Q: What is the target, and where is the site?

A: It is a STAS domain-containing protein from Desulfobotulus. The site is a helix with its neighboring loops and a short stretch of strand.

Q: Here is the target: MVTGIHMTPIEKGRFLLEPDTALDPSDPDRLITEILGELQKKNTRVIFYDLSRTPVIDTIYYEWLCLLAKSCSAAAITMTVIRMPPTAACSLASHMKSSPPFACALDTQSPPLNV

And the starting nanobody: DVQLVESGGGLVQAGGSLRVSCAASGRTFSILLMGWFRQAPGKEREFVAAIDWGSGSTYYADSVKGRFTISRDSAKNTVYLQMNSLKPEDTAVYYCAAVPKDVPYQESVEGYFDYWGQGTQVTVSS

Here is the predicted structure of the unmutated complex.
Amino acid sequence: MVTGIHMTPIEKGRFLLEPDTALDPSDPDRLITEILGELQKKNTRVIFYDLSRTPVIDTIYYEWLCLLAKSCSAAAITMTVIRMPPTAACSLASHMKSSPPFACALDTQSPPLNV
Amino acid sequence: DVQLVESGGGLVQAGGSLRVSCAASGRTFSILLMGWFRQAPGKEREFVAAIDWGSGSTYYADSVKGRFTISRDSAKNTVYLQMNSLKPEDTAVYYCAAVPKDVPYQESVEGYFDYWGQGTQVTVSS
């Protein structure tokens, strides 16, 4: 169990991650270790990170998303962000200097966007 | 429906300043965000800045942070983009755009903006 993130299998090799208000992205290393531990137990290939309850992506949260995506990639797990509110989309655009290491999609059934 | 009209574009020397305005009319109570995009010749349209109509929170593309300021006048249903320290690479058509309330999820920041103005030309000479 990972504090601040609900992790739900949705089909073979695919997981949904739903952060809540208890998630503390300022200490990412412990969180990532716990998340990857759960994902690898289930032979996960793809995660979907749901942003529907994250109206703003500040610098710390953006760095968290990037680090999680890079850590997942190192374990051969693709990370896709879904259900981004318009305020989060604007705040994400505010932090980007280059393409992020994660894809964006509408939901778990849409193909990920290319860069 | 919402109509957006830009004004204030023009020619300015590098290092100079310019303020563009966008007046919204129609069903303006349905606006969640207003903002600015720009399109240089031969390039794709890019996000510049946005302001949350309710909270006043602002968002800026990295290329304009510290130089551009977005603001609003709620009484006039108008947003402003104050552009300082202008560079030749800021030359573009600047489009006002708005996000409606209850917009469905989109795959990109641009996809959220359903309402668009006609654009105003900003030219920065060296």

How do they meet?

A: All structures and binding effects here are computed estimates, untested by experiment. Numbering runs sequentially along each chain, with no antibody scheme. The binder's CDR3 covers target R83 to P86, part of the helix, and a hydrophobic patch around target L106. CDR1, CDR2 and the framework also touch the helix.

Q: Each trial modifies the incumbent, the best design so far. First, what do Y105Q, Q106Y and E107M do to binding?

A: Predicted binding is greatly reduced. Binder Y105 originally rests on target R83, M84 and P85, while Q106 grazes target L106 and E107 meets target A105, L106 and L113. The variant cannot be placed reliably, and no single swap can be blamed.

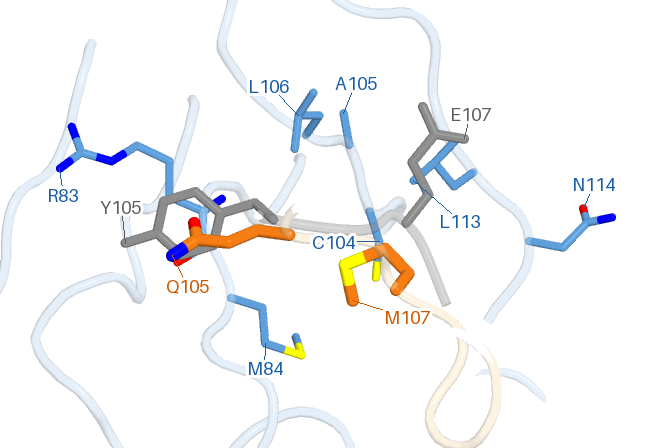
E107M and Y105Q near target R83, M84, L106 and L113, with old side chains gray, new ones orange and target residues blue. Each close-up shows one of several predicted models, with close polar atoms joined by dashes; the text follows the consensus of the predictions, so the two can differ.

Q: How would you classify Y112L with F113Y?

A: Strongly affinity-reducing, by prediction. In CDR3, Y112 hydrogen-bonds to the target's M84 backbone and touches P86 and A89, while F113 meets target C90. Leucine cannot make that bond, a possible cause, but the new contacts are uncertain.

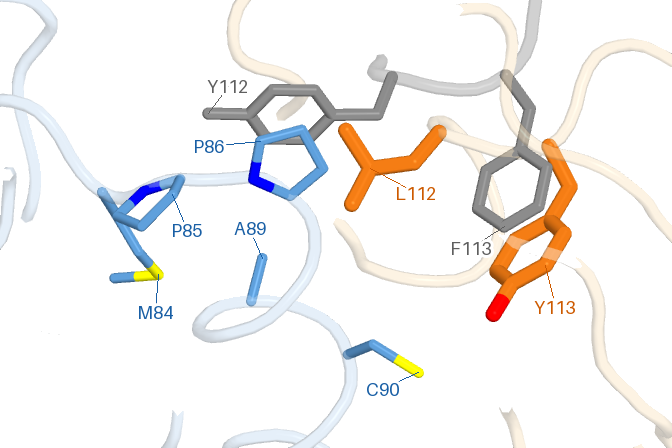
Y112L and F113Y beside target M84, P86, A89 and C90.

Q: Do Y59F, Y105S and F113V make a weaker binder?

A: Yes, a much weaker one is predicted, with no dependable binding geometry. Y59, in CDR2, starts against target C90 and S91. Its hydroxyl goes along with two CDR3 rings, so the effects cannot be separated.

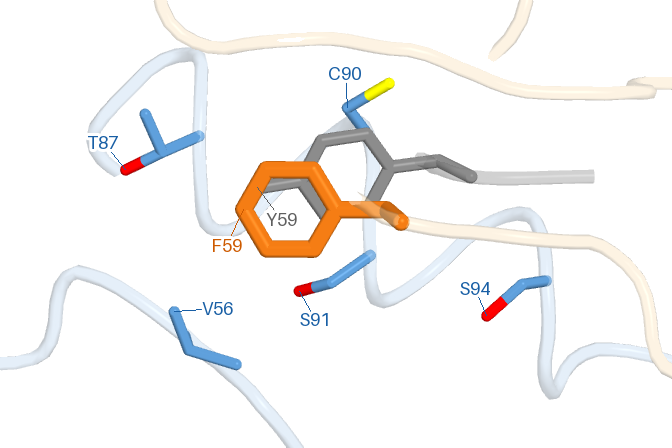
Y59F near target T87, C90 and S91.

Q: Does binding rise after Y105E alone?

A: No, it is expected to fall, and the binder's placement becomes uncertain. Glutamate might seem a partner for target R83, but tyrosine's broad contact there apparently matters more than an opposite charge.

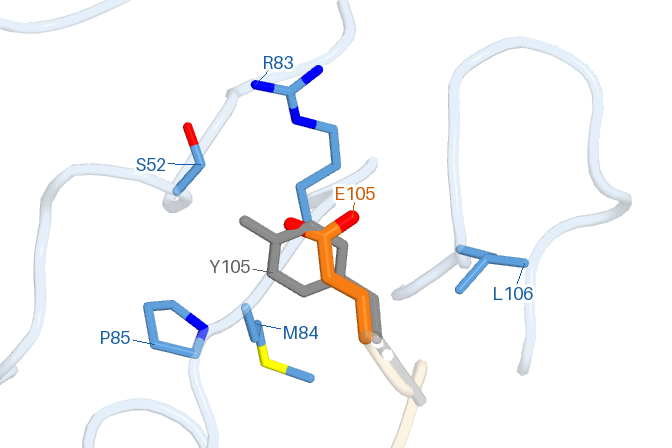
Y105E near target R83, M84 and P85.

Q: What follows from V103A, E107Y and V109A?

A: Enhanced binding is predicted, and all three enter the incumbent. Y107 keeps glutamate's contacts with target A105, L106 and L113, adds C104, and hydrogen-bonds to the P111 backbone. A ring plausibly suits this nonpolar patch better than a charge, though that swap is not isolated.

A103 gives up a faint touch on target P86, and A109 keeps target A89 and C90 but loses A93. Elsewhere, binder Y112 gains target P85, while framework F47 and K65 stop packing against target A93 and S94, respectively.

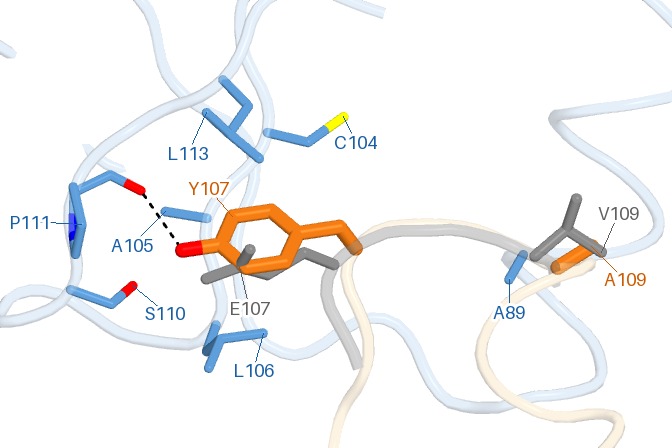
E107Y and V109A with target A89, C104, L106, P111 and L113.

Q: Is Y112F enhancing, reducing or neutral?

A: Sharply reducing for computed affinity. The ring still lies against target P85, P86 and A89, but the bond to the M84 backbone disappears. Since only a hydroxyl is removed, that bond looks important.

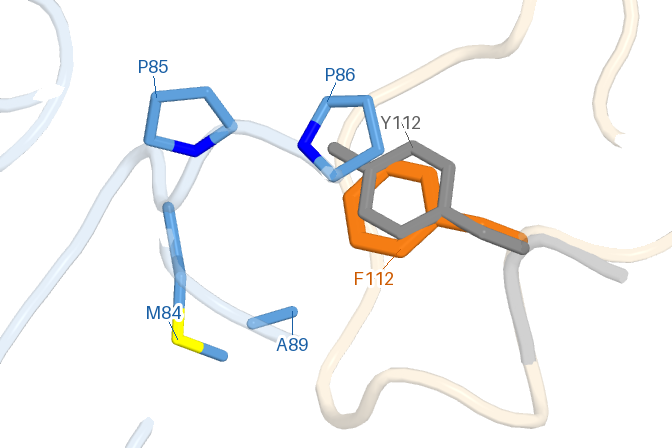
Y112F beside target M84, P85, P86 and A89.

Q: Does pairing Y107V with Y112F weaken the incumbent?

A: Yes, it is modeled as weaker. Both positions keep their packing partners but lose their bonds to the backbone at target P111 and M84. Binder F47 regains target A93. The contacts do not clearly explain why the drop is smaller than with Y112F alone.

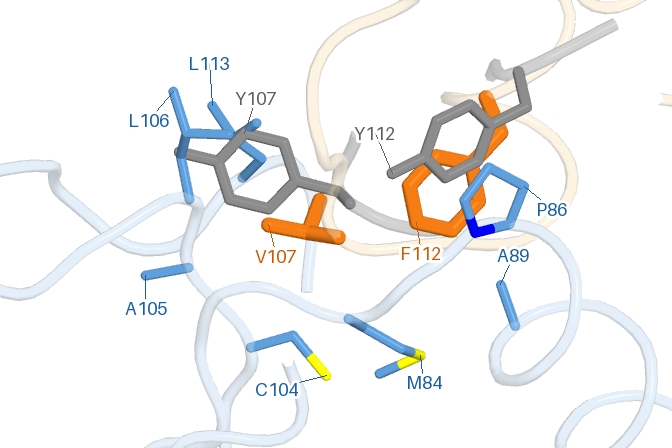
Y107V and Y112F with target M84, P86, C104 and L113.

Q: Does binding go up with Y105F, Q106G and Y107S?

A: No, predicted binding falls steeply, and no convincing complex emerges. Serine probably cannot span the patch that Y107 covers. Position 105 also loses its hydroxyl, and glycine may loosen the loop where Q106 brushes target M84 and L106.

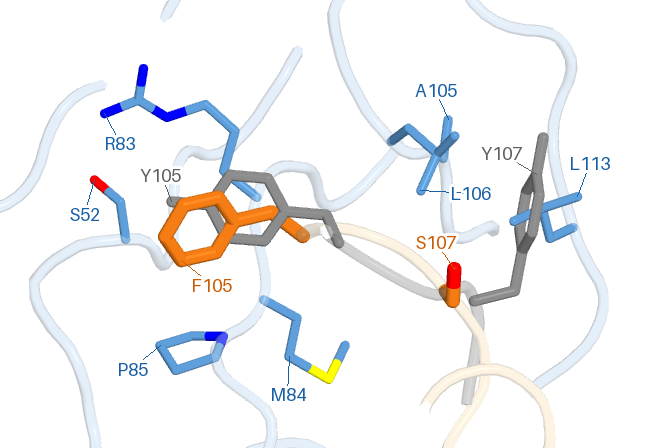
Y105F and Y107S near target R83, M84, L106 and L113.

Q: Sum up the effect of Y105A, Y107S and Y112L.

A: Greatly reduced binding is expected. These swaps remove three rings covering target residues from R83 to L113, including both groups that bond to target M84 and P111. Where the smaller replacements would sit is unresolved.

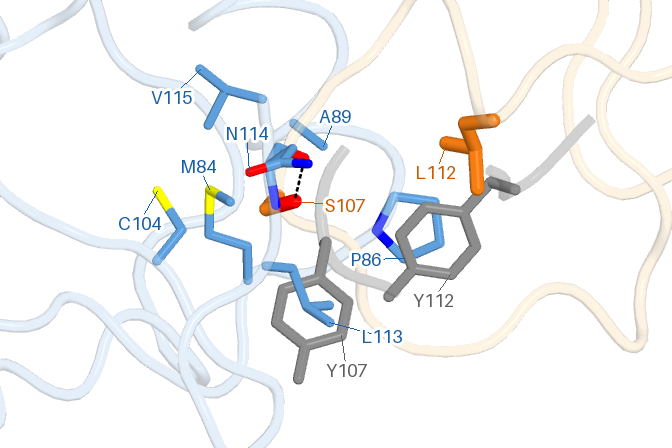
Y107S and Y112L near target M84, P86, C104 and L113.

Q: How does Y59F rate on its own?

A: Affinity-enhancing in the prediction, so it is carried forward. In the outgoing incumbent, Y59 touches target V56 and T87. F59 lies along target T87, C90 and S91, and binder F47 recovers target A93. Shedding the hydroxyl may let the ring settle against the helix. The earlier losing combination containing this swap is thus a poor guide to its effect here.

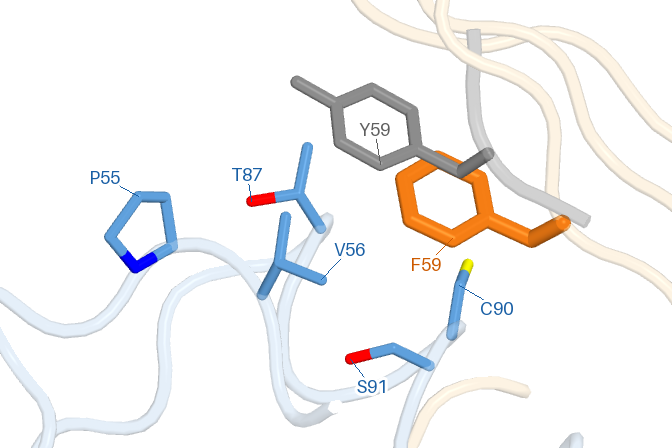
Y59F with target V56, T87, C90 and S91.

Q: Is the binder weaker with L33Y, Y107F and A109R?

A: Yes, far weaker as modeled, with no trustworthy placement. L33, in CDR1, sits against target P86, and A109 against target A89 and C90. Bulkier replacements may crowd the helix, while F107 cannot bond to target P111.

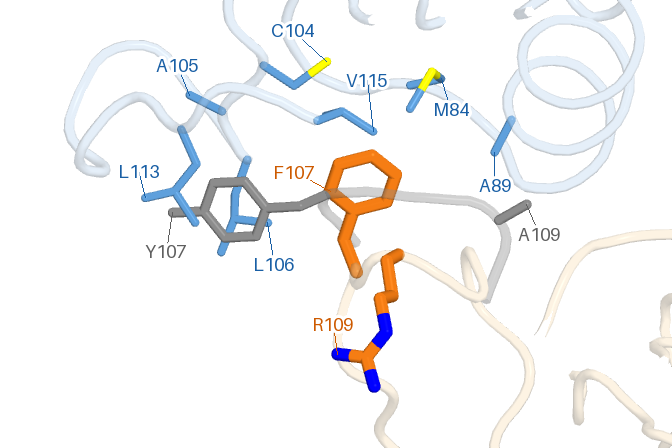
Y107F and A109R, laid onto the earlier design's pose, near target A89, C104 and L113.

Q: Do Y105Q and A109I raise binding?

A: No, computed binding drops sharply. Yet Q105 touches target R83 and bonds to the R83 and M84 backbones, and I109 adds target A93. Binder L33 and V99 also gain target T87 and P86, respectively. These added contacts leave the loss unexplained.

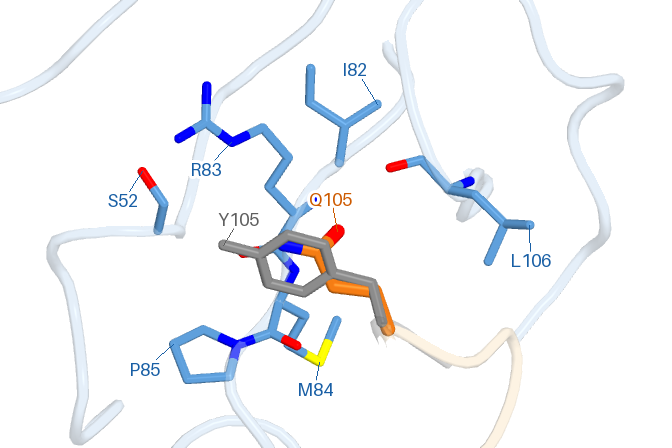
Y105Q beside target R83, M84 and P85.

Q: What is the consequence of L33I with F59S?

A: Much reduced predicted binding, with the arrangement left in doubt. The side chain beside target P86 changes shape, and the ring covering target T87, C90 and S91 disappears. Serine may be too small and polar to replace it.

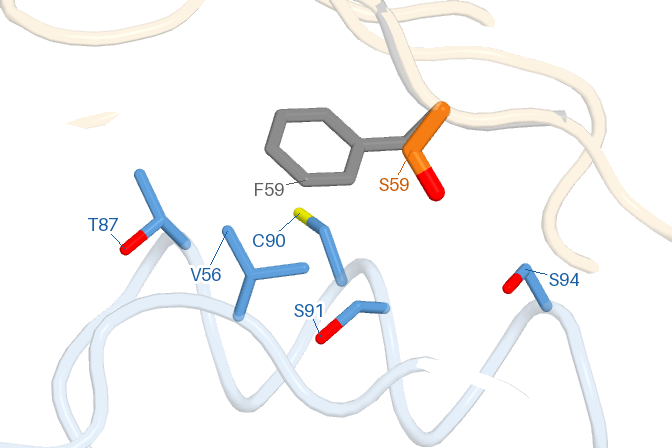
F59S, superimposed on the earlier design's pose, near target T87, C90 and S91.

Q: Which class fits L33V with Y112F?

A: Strongly affinity-reducing, according to the model, which finds no reliable fit. Valine shortens the side chain facing target P86, and phenylalanine again cannot bond to target M84. The latter could be enough to explain the decline.

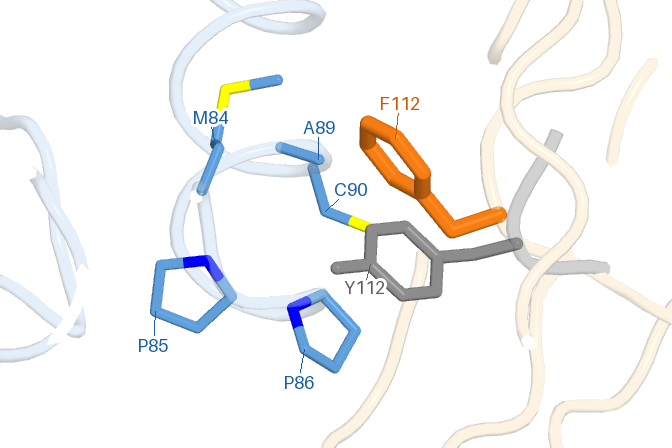
Y112F, overlaid on the earlier design's pose, with target M84, P86 and A89.

Q: Do L33I and D114S weaken binding?

A: No, it is predicted to be stronger, and both are kept. I33 holds target P86 and adds T87 and C90, while framework D62 picks up target K97. Binder position 114 has no lasting target contact before or after. Isoleucine's branching may fit the helix better, but removing the aspartate's charge could also help.

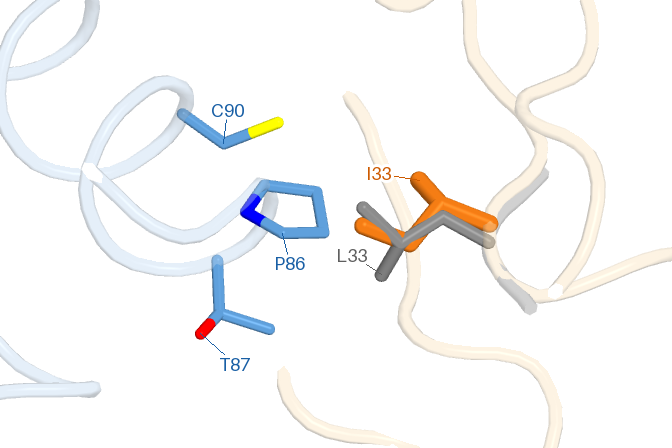
L33I against target P86, T87 and C90.

Q: Which design is best overall?

A: The one carrying L33I, Y59F, V103A, E107Y, V109A and D114S. Its interface is confidently modeled, and its predicted binding is far better than the starting design's.

Its sequence is: DVQLVESGGGLVQAGGSLRVSCAASGRTFSILIMGWFRQAPGKEREFVAAIDWGSGSTFYADSVKGRFTISRDSAKNTVYLQMNSLKPEDTAVYYCAAVPKDAPYQYSAEGYFSYWGQGTQVTVSS

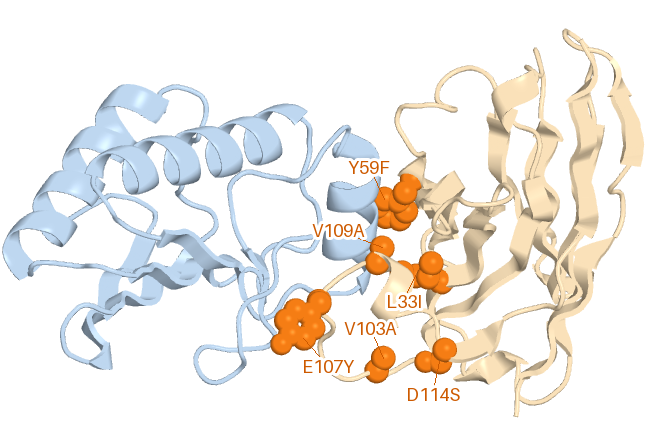
The final complex, with the target pale blue, the binder pale orange and side chains that differ from the start as orange spheres.

Q: What does this target want from a binder?

A: The predictions favor three CDR3 tyrosines: Y105 against target R83 and M84, Y107 across the hydrophobic patch and bonded to target P111, and Y112 bonded to target M84. Along the helix, they favor nonpolar binder residues: phenylalanine at 59, isoleucine at 33 and a small alanine at 109. The choices at 33, 107 and 109 rest only on combined swaps.

They argue against removing the Y112 hydroxyl or putting glutamate at 105 and, more tentatively, against shrinking the rings at 59, 107 and 113 or enlarging 109.